One lysine stands out at this site: a positive charge at the edge of a surface made largely of greasy and aromatic side chains. The target is the pyridoxamine 5'-phosphate oxidase-like domain-containing protein from Bacteroides reticulotermitis, and the binder is a nanobody. Every structure and binding effect described here is computed; none has been measured in a laboratory.

Target sequence: MDSKKIFEKVMKESTQIALASLSTSDEVMKPNVRLMCFYYDFTTKKIYFCTFQNSPKMAEFEKNERVAFTTCPIEEHLAVRVEDAIIQRSSKSAMEVLEEISKKISMFDDIKSGDISNIIPYEISFDKIHLHAEHNYVVDLENS

Starting nanobody sequence: EVQLVESGGGLVQAGGSLRLSCVASGISLSDGFMAWYRQPPGNERDWVATIGDGYISYADSVKGRFTVSRDNAKNTLYLQMNSLEPEDTATYYCWDFDVVIWGQGTLVTVSS

Co-folded model of the target and the binder:
């Protein structure tokens, strides 16, 4: 099976990532991880999600841009893992990001229908992925 | 293990009040969107209210009668329901947008 097609299938079908970030408290840097609903834009080649202004996870992202993630598996085993990625505030609007997520998780229609002024969009950029399938692949998205 | 458990449902007369609770375990409620939904008998699940940090929104049918809140120390989401009407009869569910998980539901019956 073509690894590019498997990657595209995972990014289209998976609804959540386990997103790892660094939490810094005084002198201590600690890893932290949580599930986030997301979508992947095949044109920009970035992951997008939203969070609340002033949430604890937002403070982590703003303080250290380096993140890692894995998609939640589909078909019991297909997943994408990224060890080295950059997170930043997105130039897309919160409405645009919420609309795309709602195509995968319809309950997000209820969020985008409300007051979204405190909802902040983020994007994650990455070049190299580890594809977990029947065989494991390392894919460099720059050489497509 | 991640769980959401609703409680506080029951039989109440029209005009009455109930307070529903949703206790979360294995997740922290302070980090994401939570919602209440309800499913009237024989109907689809309807959105009731959403809460996040600095964000609260209600369906038009419940505005002014229902109040969503949460207590992060108790990891509990609440729905205060006042001025109940027979059309509020439903099974009420809580929902977590980040984990994508439903609770088991609690039945509210409003008699005329």
């Amino acid at each position: 099976m073509d690894s590019k097609k498997i990657f595209e299938k995972v990014m289209k079908e998976s609804t959540q990532i386990a997103l790892a970030s660094l939490s810094t408290s005084d002198e201590v840097m600690k890893p932290n991880v949580r599930l986030m609903c997301f979508y992947y834009d095949f044109t920009t080649k970035k992951i997008y999600f939203c969070t609340f202004q002033n949430s604890p996870k937002m403070a982590e992202f703003e303080k250290n841009e380096r993140v890692a993630f894995t998609t939640c598996p589909i078909e019991e085993h297909l997943a994408v893992r990224v060890e080295d990625a950059i997170i930043q505030r997105s130039s897309k609007s919160a409405m645009e990001v919420l609309e795309e997520i709602s195509k995968k998780i319809s309950m997000f229609d209820d969020i985008k229908s409300g007051d979204i002024s405190n909802i902040i969009p983020y994007e994650i950029s990455f070049d190299k992925i580890h594809l977990h399938a029947e065989h494991n692949y390392v894919v460099d998205l720059e050489n497509s | 293990e991640v769980q959401l458990v609703e409680s506080g449902g029951g039989l109440v007369q029209a005009g009455g009040s109930l307070r529903l609770s949703c206790v979360a375990s294995g997740i922290s409620l302070s980090d994401g969107f939570m919602a209440w939904y309800r499913q009237p008998p024989g109907n689809e699940r309807d959105w009731v209210a959403t809460i996040g940090d600095g964000y609260i929104s209600y369906a038009d049918s419940v505005k002014g009668r229902f109040t969503v809140s949460r207590d992060n120390a108790k990891n509990t989401l609440y729905l205060q329901m006042n001025s109940l009407e027979p059309e509020d009869t439903a099974t009420y569910y809580c929902w977590d947008f980040d984990v994508v998980i439903w609770g088991q539901g609690t039945l509210v019956t409003v008699s005329s």

Residues are numbered sequentially along each chain shown, not by an antibody scheme. The lysine is the target's Lys57. Near it lie the target's Phe52, Ile111 and Ile119, with Met107 and Phe108 further along and the polar Gln16 on a strand. The starting nanobody meets this surface with three loops, CDR1, CDR2 and CDR3, helped by a few framework residues. Each variant below is built from the parent, meaning the best design so far, and replaces it only if it is predicted to be better.

## Variant 1: D31Y, F33L, S57D

Problem: Two replacements fall in CDR1, D31Y and F33L, and one in CDR2, S57D. What happens to predicted binding?

Solution: The variant is expected to be a weaker binder, so the parent stays. In the parent, Asp31 lies against the target's Lys57 and its backbone hydrogen-bonds there, while Phe33 covers Phe52, Ile111 and Ile119. The binder now sits differently: Tyr31 has no lasting contact, Leu33 keeps only Phe52, and Asp57 just grazes the target's Gln53. Leucine's smaller, non-aromatic side chain may cover less of the greasy surface, though the three effects cannot be separated.

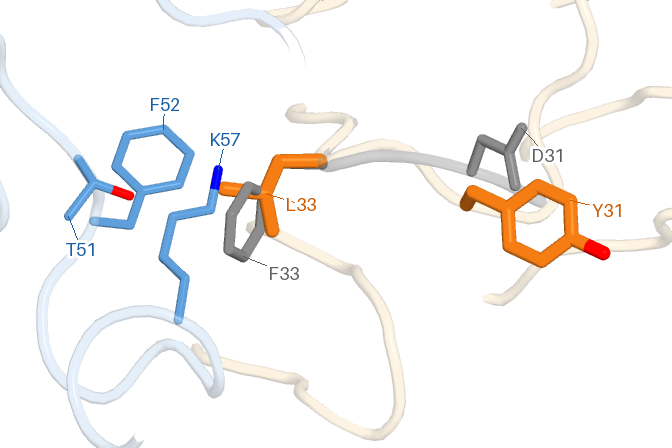
Close-up of D31Y and F33L, with the old binder laid onto the new pose and the target's Thr51, Phe52 and Lys57 drawn; old side chains are gray, new ones orange and target residues blue. In every panel, a dashed line is a polar contact in that particular model; the text counts only contacts that most of the models share.

## Variant 2: G32T

Problem: Gly32 sits in CDR1, between two residues that face the target. Does giving it a small polar side chain, G32T, matter?

Solution: Hardly at all: the variant is expected to be an equally strong binder, and the parent is kept. Gly32 makes only slight contact with the target's Phe52, and so does Thr32. The unchanged contact agrees with the unchanged prediction.

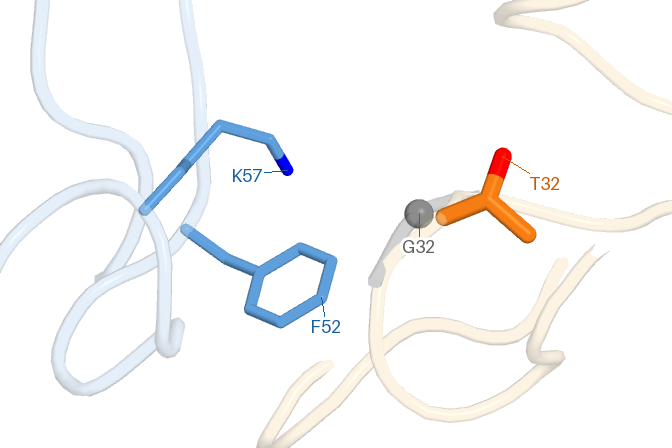
Close-up of G32T, with the target's Phe52 and Lys57 drawn.

## Variant 3: T50Q, G52Y, D98P

Problem: T50Q and G52Y enlarge two CDR2 residues, while D98P puts a proline in CDR3. How does the trio fare?

Solution: A far weaker binder is expected, and the parent stays. In the parent, Thr50 and Gly52 only brush Ile111 and Phe52. Asp98 does more, with a backbone hydrogen bond to Gln16 and a salt bridge to Lys57. The variant has no reliably predicted placement, so its new contacts cannot be read. Proline carries no charge to pair with Lys57, which may be part of the loss.

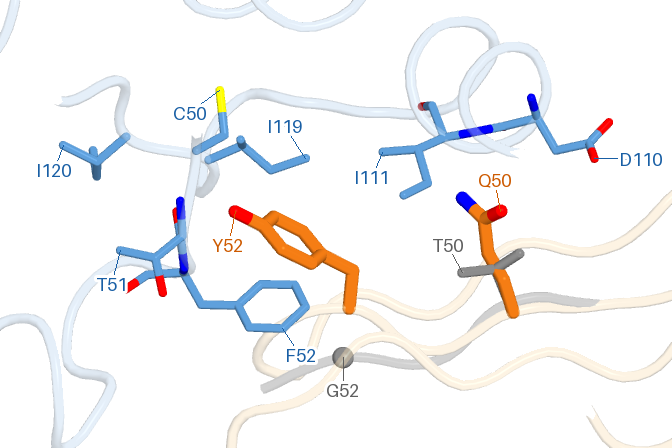
Close-up of T50Q and G52Y, with the variant laid onto the earlier design's pose and the target's Cys50, Thr51, Phe52, Asp110, Ile111, Ile119 and Ile120 drawn.

## Variant 4: F97L

Problem: Phe97 is in CDR3. Can leucine, also greasy but without a ring, take its place?

Solution: Not according to the prediction, which expects a weaker binder and leaves the parent in place. Phe97 rests on the target's Met107, Phe108 and Ile111. With Leu97 the binder's position becomes uncertain, so no replacement contacts can be claimed. The smaller, non-aromatic side chain probably fills this patch less well.

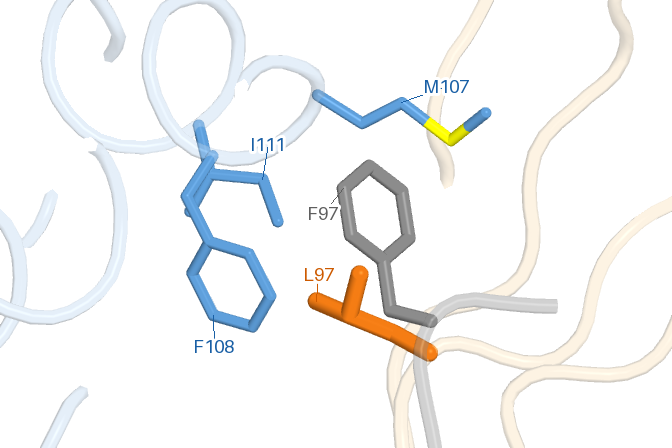
Close-up of F97L, with the target's Met107, Phe108 and Ile111 drawn.

## Variant 5: D31L, F33R, G54N

Problem: CDR1 takes D31L and F33R, and CDR2 takes G54N. What does this exchange of charge and grease do?

Solution: The variant is expected to be a far weaker binder; the parent is unchanged. The parent has Asp31 against Lys57, Phe33 over Phe52, Ile111 and Ile119, and a backbone hydrogen bond from Gly54 to Asn118. None of these can be traced in the variant, whose pose is unreliable. A charged arginine is likely a poor substitute for phenylalanine on so greasy a surface, but the other two replacements may contribute.

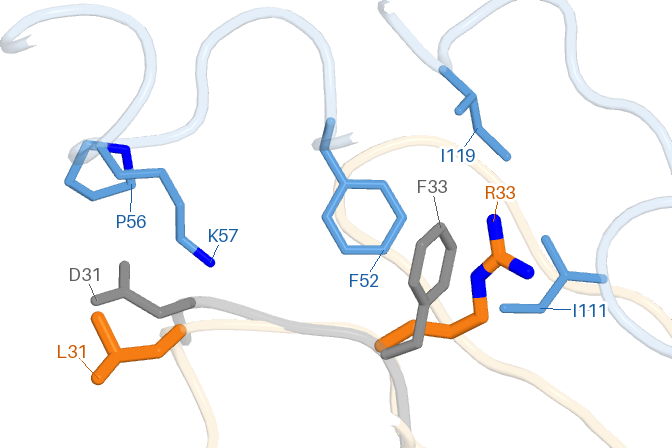
Close-up of D31L and F33R, with the variant laid onto the earlier design's pose and the target's Phe52, Pro56, Lys57, Ile111 and Ile119 drawn.

## Variant 6: G32P, G52Q, F97D

Problem: Two loop glycines change, G32P in CDR1 and G52Q in CDR2, along with F97D in CDR3. Is the set tolerated?

Solution: No; a far weaker binder is expected, and the parent remains. Both glycines have only slight contact with Phe52, whereas Phe97 covers Met107, Phe108 and Ile111. The variant's placement is too uncertain to show what replaces them. Putting a negative charge where an aromatic ring met greasy side chains is a plausible cost, although the glycine changes are not ruled out.

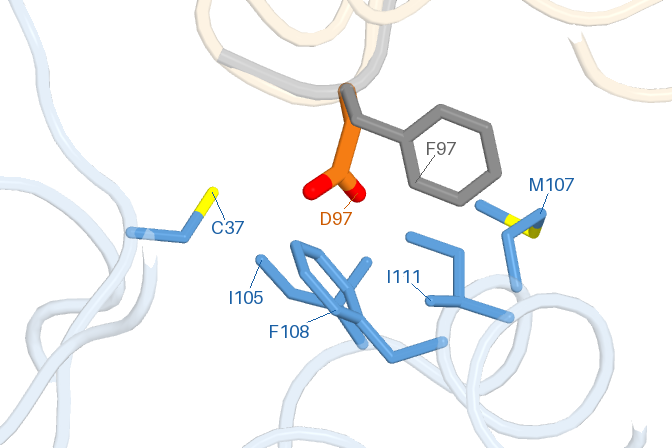
Close-up of F97D, with the variant laid onto the earlier design's pose and the target's Cys37, Ile105, Met107, Phe108 and Ile111 drawn.

## Variant 7: F97W

Problem: F97W keeps an aromatic side chain at this CDR3 position but makes it larger. Does more ring mean more binding?

Solution: The variant is expected to be a weaker binder, and the parent holds. Trp97 still meets Phe108 but exchanges Met107 and Ile111 for Phe52 and Ile119, as the whole pose shifts. Trp95 gains Ile111 and Val100 gains Cys37. Against that, Tyr37 loses Met107, Asp53 loses Phe52, and Gly54 loses its backbone hydrogen bond to Asn118. Tryptophan's extra size may be what displaces the binder.

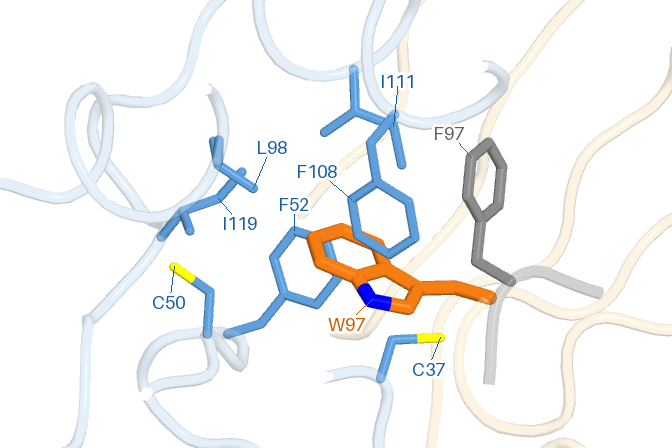
Close-up of F97W, with the target's Cys37, Cys50, Phe52, Leu98, Phe108, Ile111 and Ile119 drawn.

## Variant 8: D31A, G52S, D53E

Problem: D31A shortens a CDR1 side chain and removes its charge. In CDR2, G52S adds a small polar group and D53E lengthens an acid. What is the net effect?

Solution: Predicted binding drops sharply: this is expected to be a far weaker binder, and the parent stays. Asp31 lies beside Lys57 in the parent, Asp53 rests on Phe52, and Gly52 touches Phe52 lightly. No dependable pose exists for the variant. Losing the negative charge next to Lys57 may hurt, but the three replacements cannot be told apart.

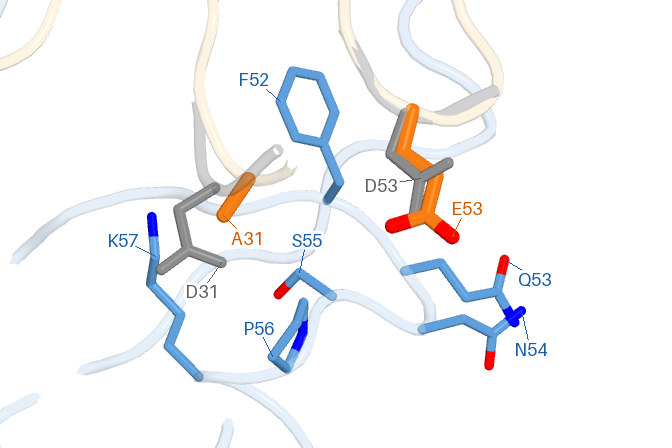
Close-up of D31A and D53E, with the variant laid onto the earlier design's pose and the target's Phe52, Gln53, Asn54, Ser55, Pro56 and Lys57 drawn.

## Variant 9: G32L, S57L, V100N

Problem: Leucine enters CDR1 as G32L and CDR2 as S57L, while CDR3 turns more polar through V100N. Does the binder cope?

Solution: It is expected to be a far weaker binder, so the parent is retained. In the parent, Gly32 and Ser57 make only slight contacts, with Phe52 and Gly114, and Val100 rests on Gln16. The variant's pose is unreliable. These modest parental contacts do not explain so large a drop, and the cause stays open.

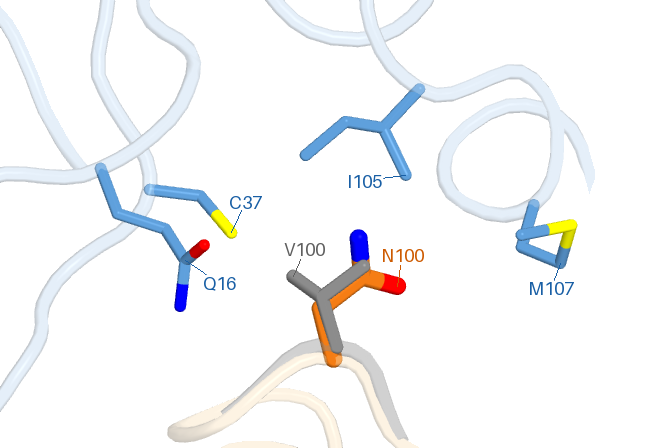
Close-up of V100N, with the variant laid onto the earlier design's pose and the target's Gln16, Cys37, Ile105 and Met107 drawn.

## Variant 10: V99N

Problem: Val99, in CDR3, hydrogen-bonds to the target's Gln16 through its backbone. What does the polar replacement V99N do?

Solution: The variant is expected to be a stronger binder and becomes the new parent. Yet its contacts look no better: the backbone hydrogen bond to Gln16 is no longer seen, and Asn99 has only light contact with Gln16 and Leu35. The contacts therefore do not account for the gain.

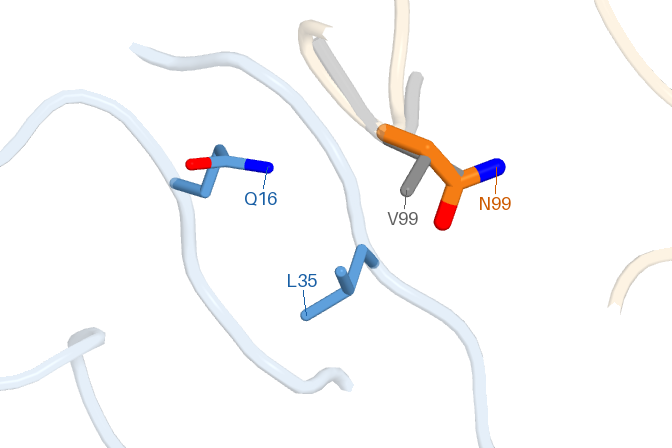
Close-up of V99N, with the target's Gln16 and Leu35 drawn.

## Variant 11: G52A

Problem: G52A adds a single methyl group in CDR2, near the target's Phe52. Can so small a replacement matter?

Solution: The prediction says it can: a far weaker binder is expected, and the parent, now carrying Asn99, is kept. Gly52 touches Phe52 only slightly, while Ala52 rests firmly against it. More contact here comes with a worse prediction, and the listed contacts do not show why.

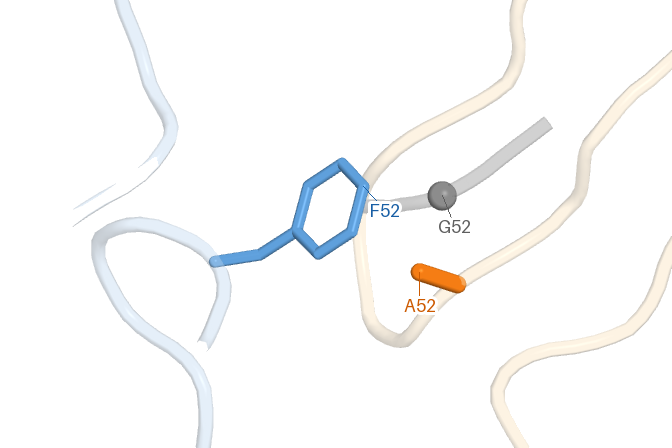
Close-up of G52A, with the target's Phe52 drawn.

## Variant 12: S57N

Problem: Ser57 lies in CDR2, near the target's Ser113 and Gly114. Does the longer polar side chain of S57N help?

Solution: Yes, the variant is expected to be a stronger binder, and it becomes the parent. Ser57 makes only slight contacts; Asn57 hydrogen-bonds to Ser113 and settles against Gly114. Elsewhere, the Tyr55 side chain gains a hydrogen bond to the backbone of Asp110, and the Asn99 backbone bonds to Gln16. Asparagine's greater length, with polarity retained, probably suits this spot.

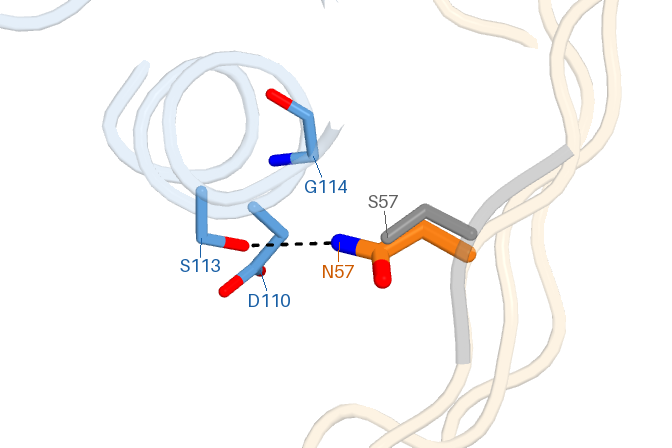
Close-up of S57N, with the target's Asp110, Ser113 and Gly114 drawn.

## Variant 13: D31N, Y55H, N99K

Problem: One replacement falls in each loop: D31N in CDR1, Y55H in CDR2 and N99K in CDR3. How well does the new parent absorb them?

Solution: Poorly: the variant is expected to be a far weaker binder and is not adopted. The parent's Tyr55 is busy, its side chain hydrogen-bonding to the backbones of Asp110 and Ile111 and lying against Ile111, Gly114, Asp115 and Ile119. Asp31 and Asn99 add backbone hydrogen bonds to Lys57 and Gln16. The variant has no trustworthy pose. Histidine is smaller than tyrosine and may not replace all those contacts, but the blame cannot be assigned.

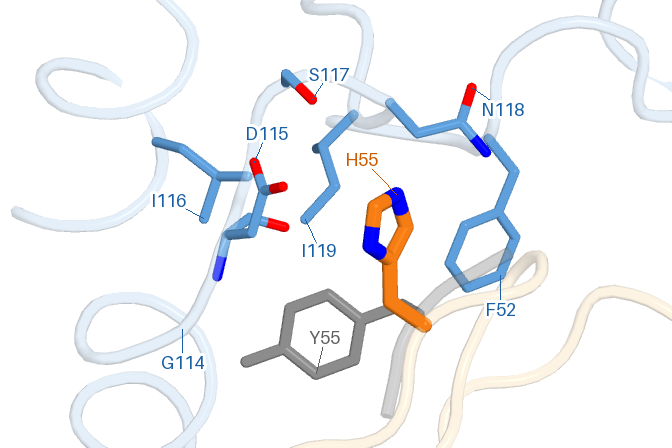
Close-up of Y55H, with the variant laid onto the earlier design's pose and the target's Phe52, Gly114, Asp115, Ile116, Ser117, Asn118 and Ile119 drawn.

## Variant 14: D31L, F97L, D98S

Problem: D31L and D98S each remove an acid, from CDR1 and CDR3, and F97L removes a CDR3 ring. What follows?

Solution: A far weaker binder is expected, and the parent stands. Leu31 swaps the backbone bond to Lys57 for contact with Pro56. Leu97 keeps Phe108 and gains Cys37 but loses Met107 and Ile111. Ser98 keeps its backbone bond to Gln16 but leaves Leu35. Asn57 gains a side-chain bond to the backbone of Asp110, while Tyr37 loses contact with Asp110 and Asn99 its bond to Gln16. Losing two negative charges near a lysine may contribute to the drop.

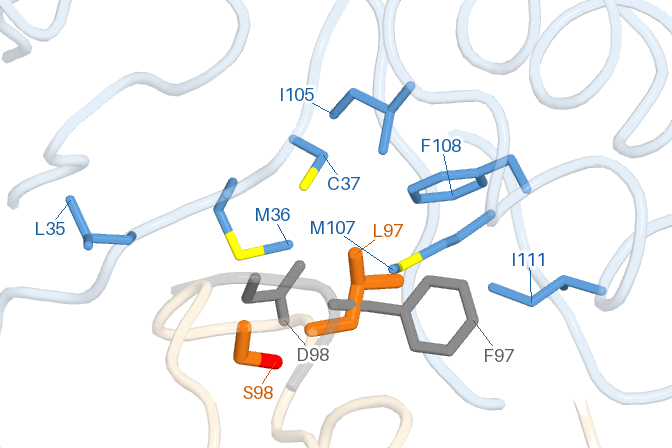
Close-up of F97L and D98S, with the target's Leu35, Met36, Cys37, Ile105, Met107, Phe108 and Ile111 drawn.

## Variant 15: Y55L, N57A, F97Y

Problem: Y55L and N57A strip polar groups from CDR2, while F97Y adds a hydroxyl to the CDR3 ring. Where does the balance fall?

Solution: This is expected to be a far weaker binder, leaving the parent as it was. Tyr55 and Asn57 supply side-chain hydrogen bonds to Asp110, Ile111 and Ser113 in the parent, and Phe97 covers Met107, Phe108 and Ile111. The variant's placement is unreliable. Neither leucine nor alanine can hydrogen-bond through its side chain, a likely handicap; the effect of Tyr97 cannot be judged here.

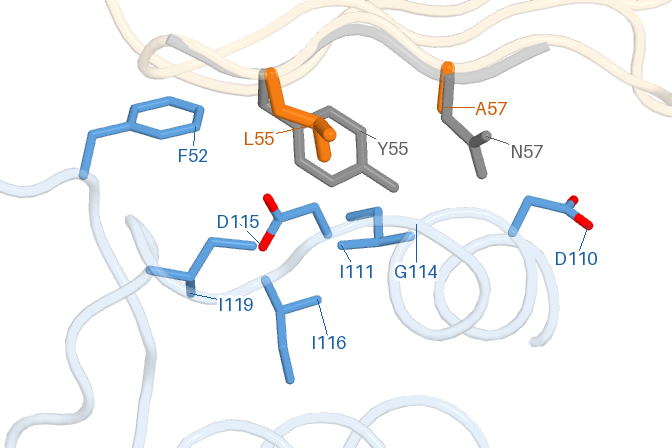
Close-up of Y55L and N57A, with the variant laid onto the earlier design's pose and the target's Phe52, Asp110, Ile111, Gly114, Asp115, Ile116 and Ile119 drawn.

## Variant 16: N57Q, D98S, N99D

Problem: N57Q lengthens a CDR2 amide. In CDR3, D98S removes a charge and N99D adds one next door. Do these modest replacements preserve binding?

Solution: They do not; a far weaker binder is expected, and the parent is kept. Gln57 stays against Gly114 but loses the hydrogen bond to Ser113. Ser98 and Asp99 keep their backbone bonds to Gln16, though Ser98 no longer meets Leu35. Tyr55 loses its bond to the Asp110 backbone and its contact with Ile111 and Gly114. Glutamine's extra length may fit less well beside Tyr55, but the set does not isolate it.

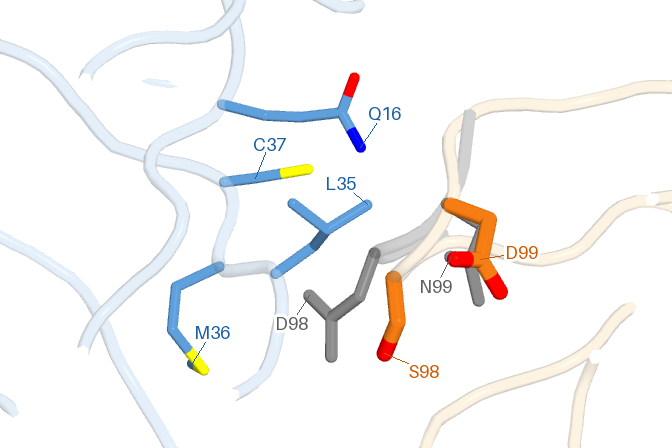
Close-up of D98S and N99D, with the target's Gln16, Leu35, Met36 and Cys37 drawn.

## Variant 17: D53G, F97Y, N99A

Problem: D53G trims a CDR2 side chain, and N99A trims one in CDR3, where F97Y also adds a hydroxyl. Is this leaner set better or worse?

Solution: It is expected to be a stronger binder and becomes the parent. Gly53 gives up most contact with Phe52 and a backbone bond to Asn118. Tyr97 still covers Met107, Phe108 and Ile111, and Ala99 keeps its backbone bond to Gln16. Asp31 now lies against Lys57 and its side chain bonds to that residue's backbone; Phe33 gains Thr51, while Tyr37 loses contact with Asp110. Tyrosine's retained ring may explain why the greasy contacts survive, but no single replacement earns the credit.

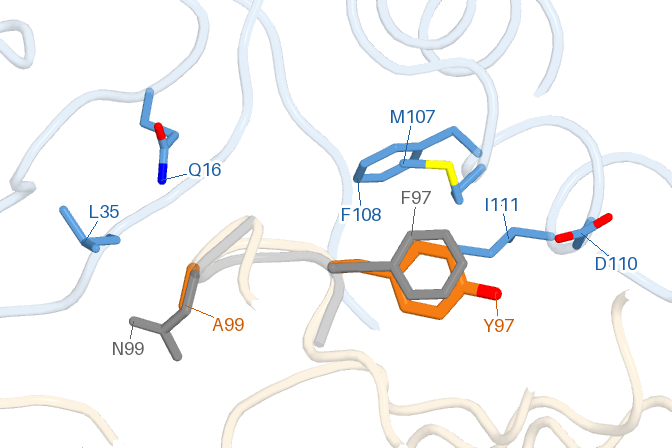
Close-up of F97Y and N99A, with the target's Gln16, Leu35, Met107, Phe108, Asp110 and Ile111 drawn.

## Variant 18: S30D, G32T, G52A

Problem: S30D adds an acid to CDR1, G32T a small polar side chain beside it, and G52A a methyl group in CDR2. What does the combination do?

Solution: The variant is expected to be a stronger binder and replaces the parent. Asp30 settles against Pro56, where Ser30 had only slight contact with Phe52 and Pro56. Thr32 touches Phe52 and Lys57 as lightly as Gly32 did, and Ala52 rests on Phe52. A further negative charge near Lys57 may help, but that remains unproven. G52A alone was predicted to be harmful in an earlier parent, so its effect seems to depend on its surroundings.

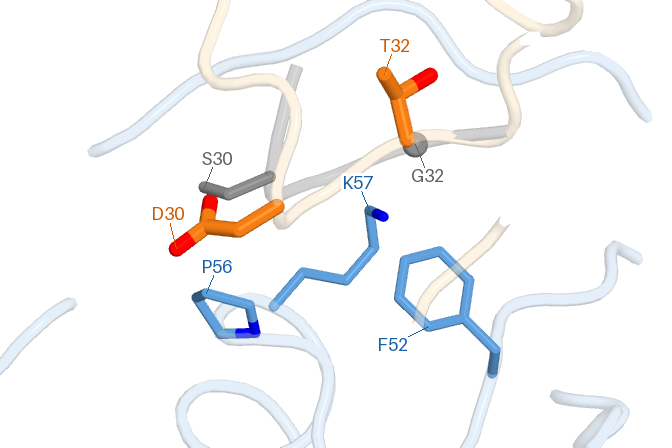
Close-up of S30D and G32T, with the target's Phe52, Pro56 and Lys57 drawn.

## The final design

The last variant is the best overall, and is expected to be a far stronger binder than the starting nanobody. Its predicted interface is confident.

Final nanobody sequence: EVQLVESGGGLVQAGGSLRLSCVASGISLDDTFMAWYRQPPGNERDWVATIAGGYINYADSVKGRFTVSRDNAKNTLYLQMNSLEPEDTATYYCWDYDAVIWGQGTLVTVSS

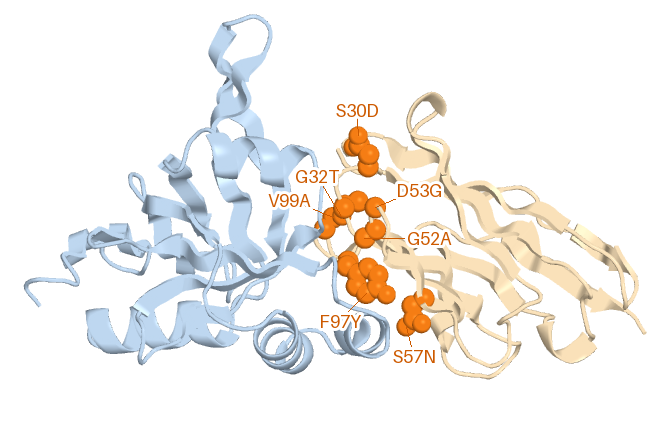
The whole final complex, with the target pale blue, the binder pale orange and the side chains that differ from the start shown as orange spheres.

## What this target wants from a binder

The predictions favor a negative charge facing Lys57. In the final model Asp31 forms a salt bridge with it, and every set that replaces Asp31 is predicted to be weaker, though never by that change alone. Asp98 also looks worth keeping: its backbone bonds to Gln16 and its side chain to the backbone of Cys37, and all sets that alter it fare far worse.

The greasy surface calls for aromatic side chains of the right size. Phe33 covers Thr51, Phe52, Ile111 and Ile119; leucine and arginine there appear only in weaker sets. At position 97, leucine and tryptophan are each predicted to be weaker on their own. Tyrosine occurs in one stronger set and one far weaker set, so it is acceptable in the right company rather than proven better.

In CDR2, the predictions favor Tyr55, which combines broad contact with hydrogen bonds to the backbones of Asp110 and Ile111. Asn57 is the clearest polar gain, since S57N was tested alone; it reaches Ser113 and Gly114. Aspartate, leucine, alanine and glutamine at 57 all sit in weaker sets.

Position 99 works best in these predictions with a small or neutral side chain: asparagine helps alone, alanine belongs to a stronger set, and the charged lysine and aspartate appear only in far weaker ones. Position 52 needs caution, because alanine fails alone yet belongs to the final design, while the larger tyrosine and glutamine occur only in failing sets. Above all, avoid placing charge against the greasy patch, or trading away Tyr55 and the acids near Lys57.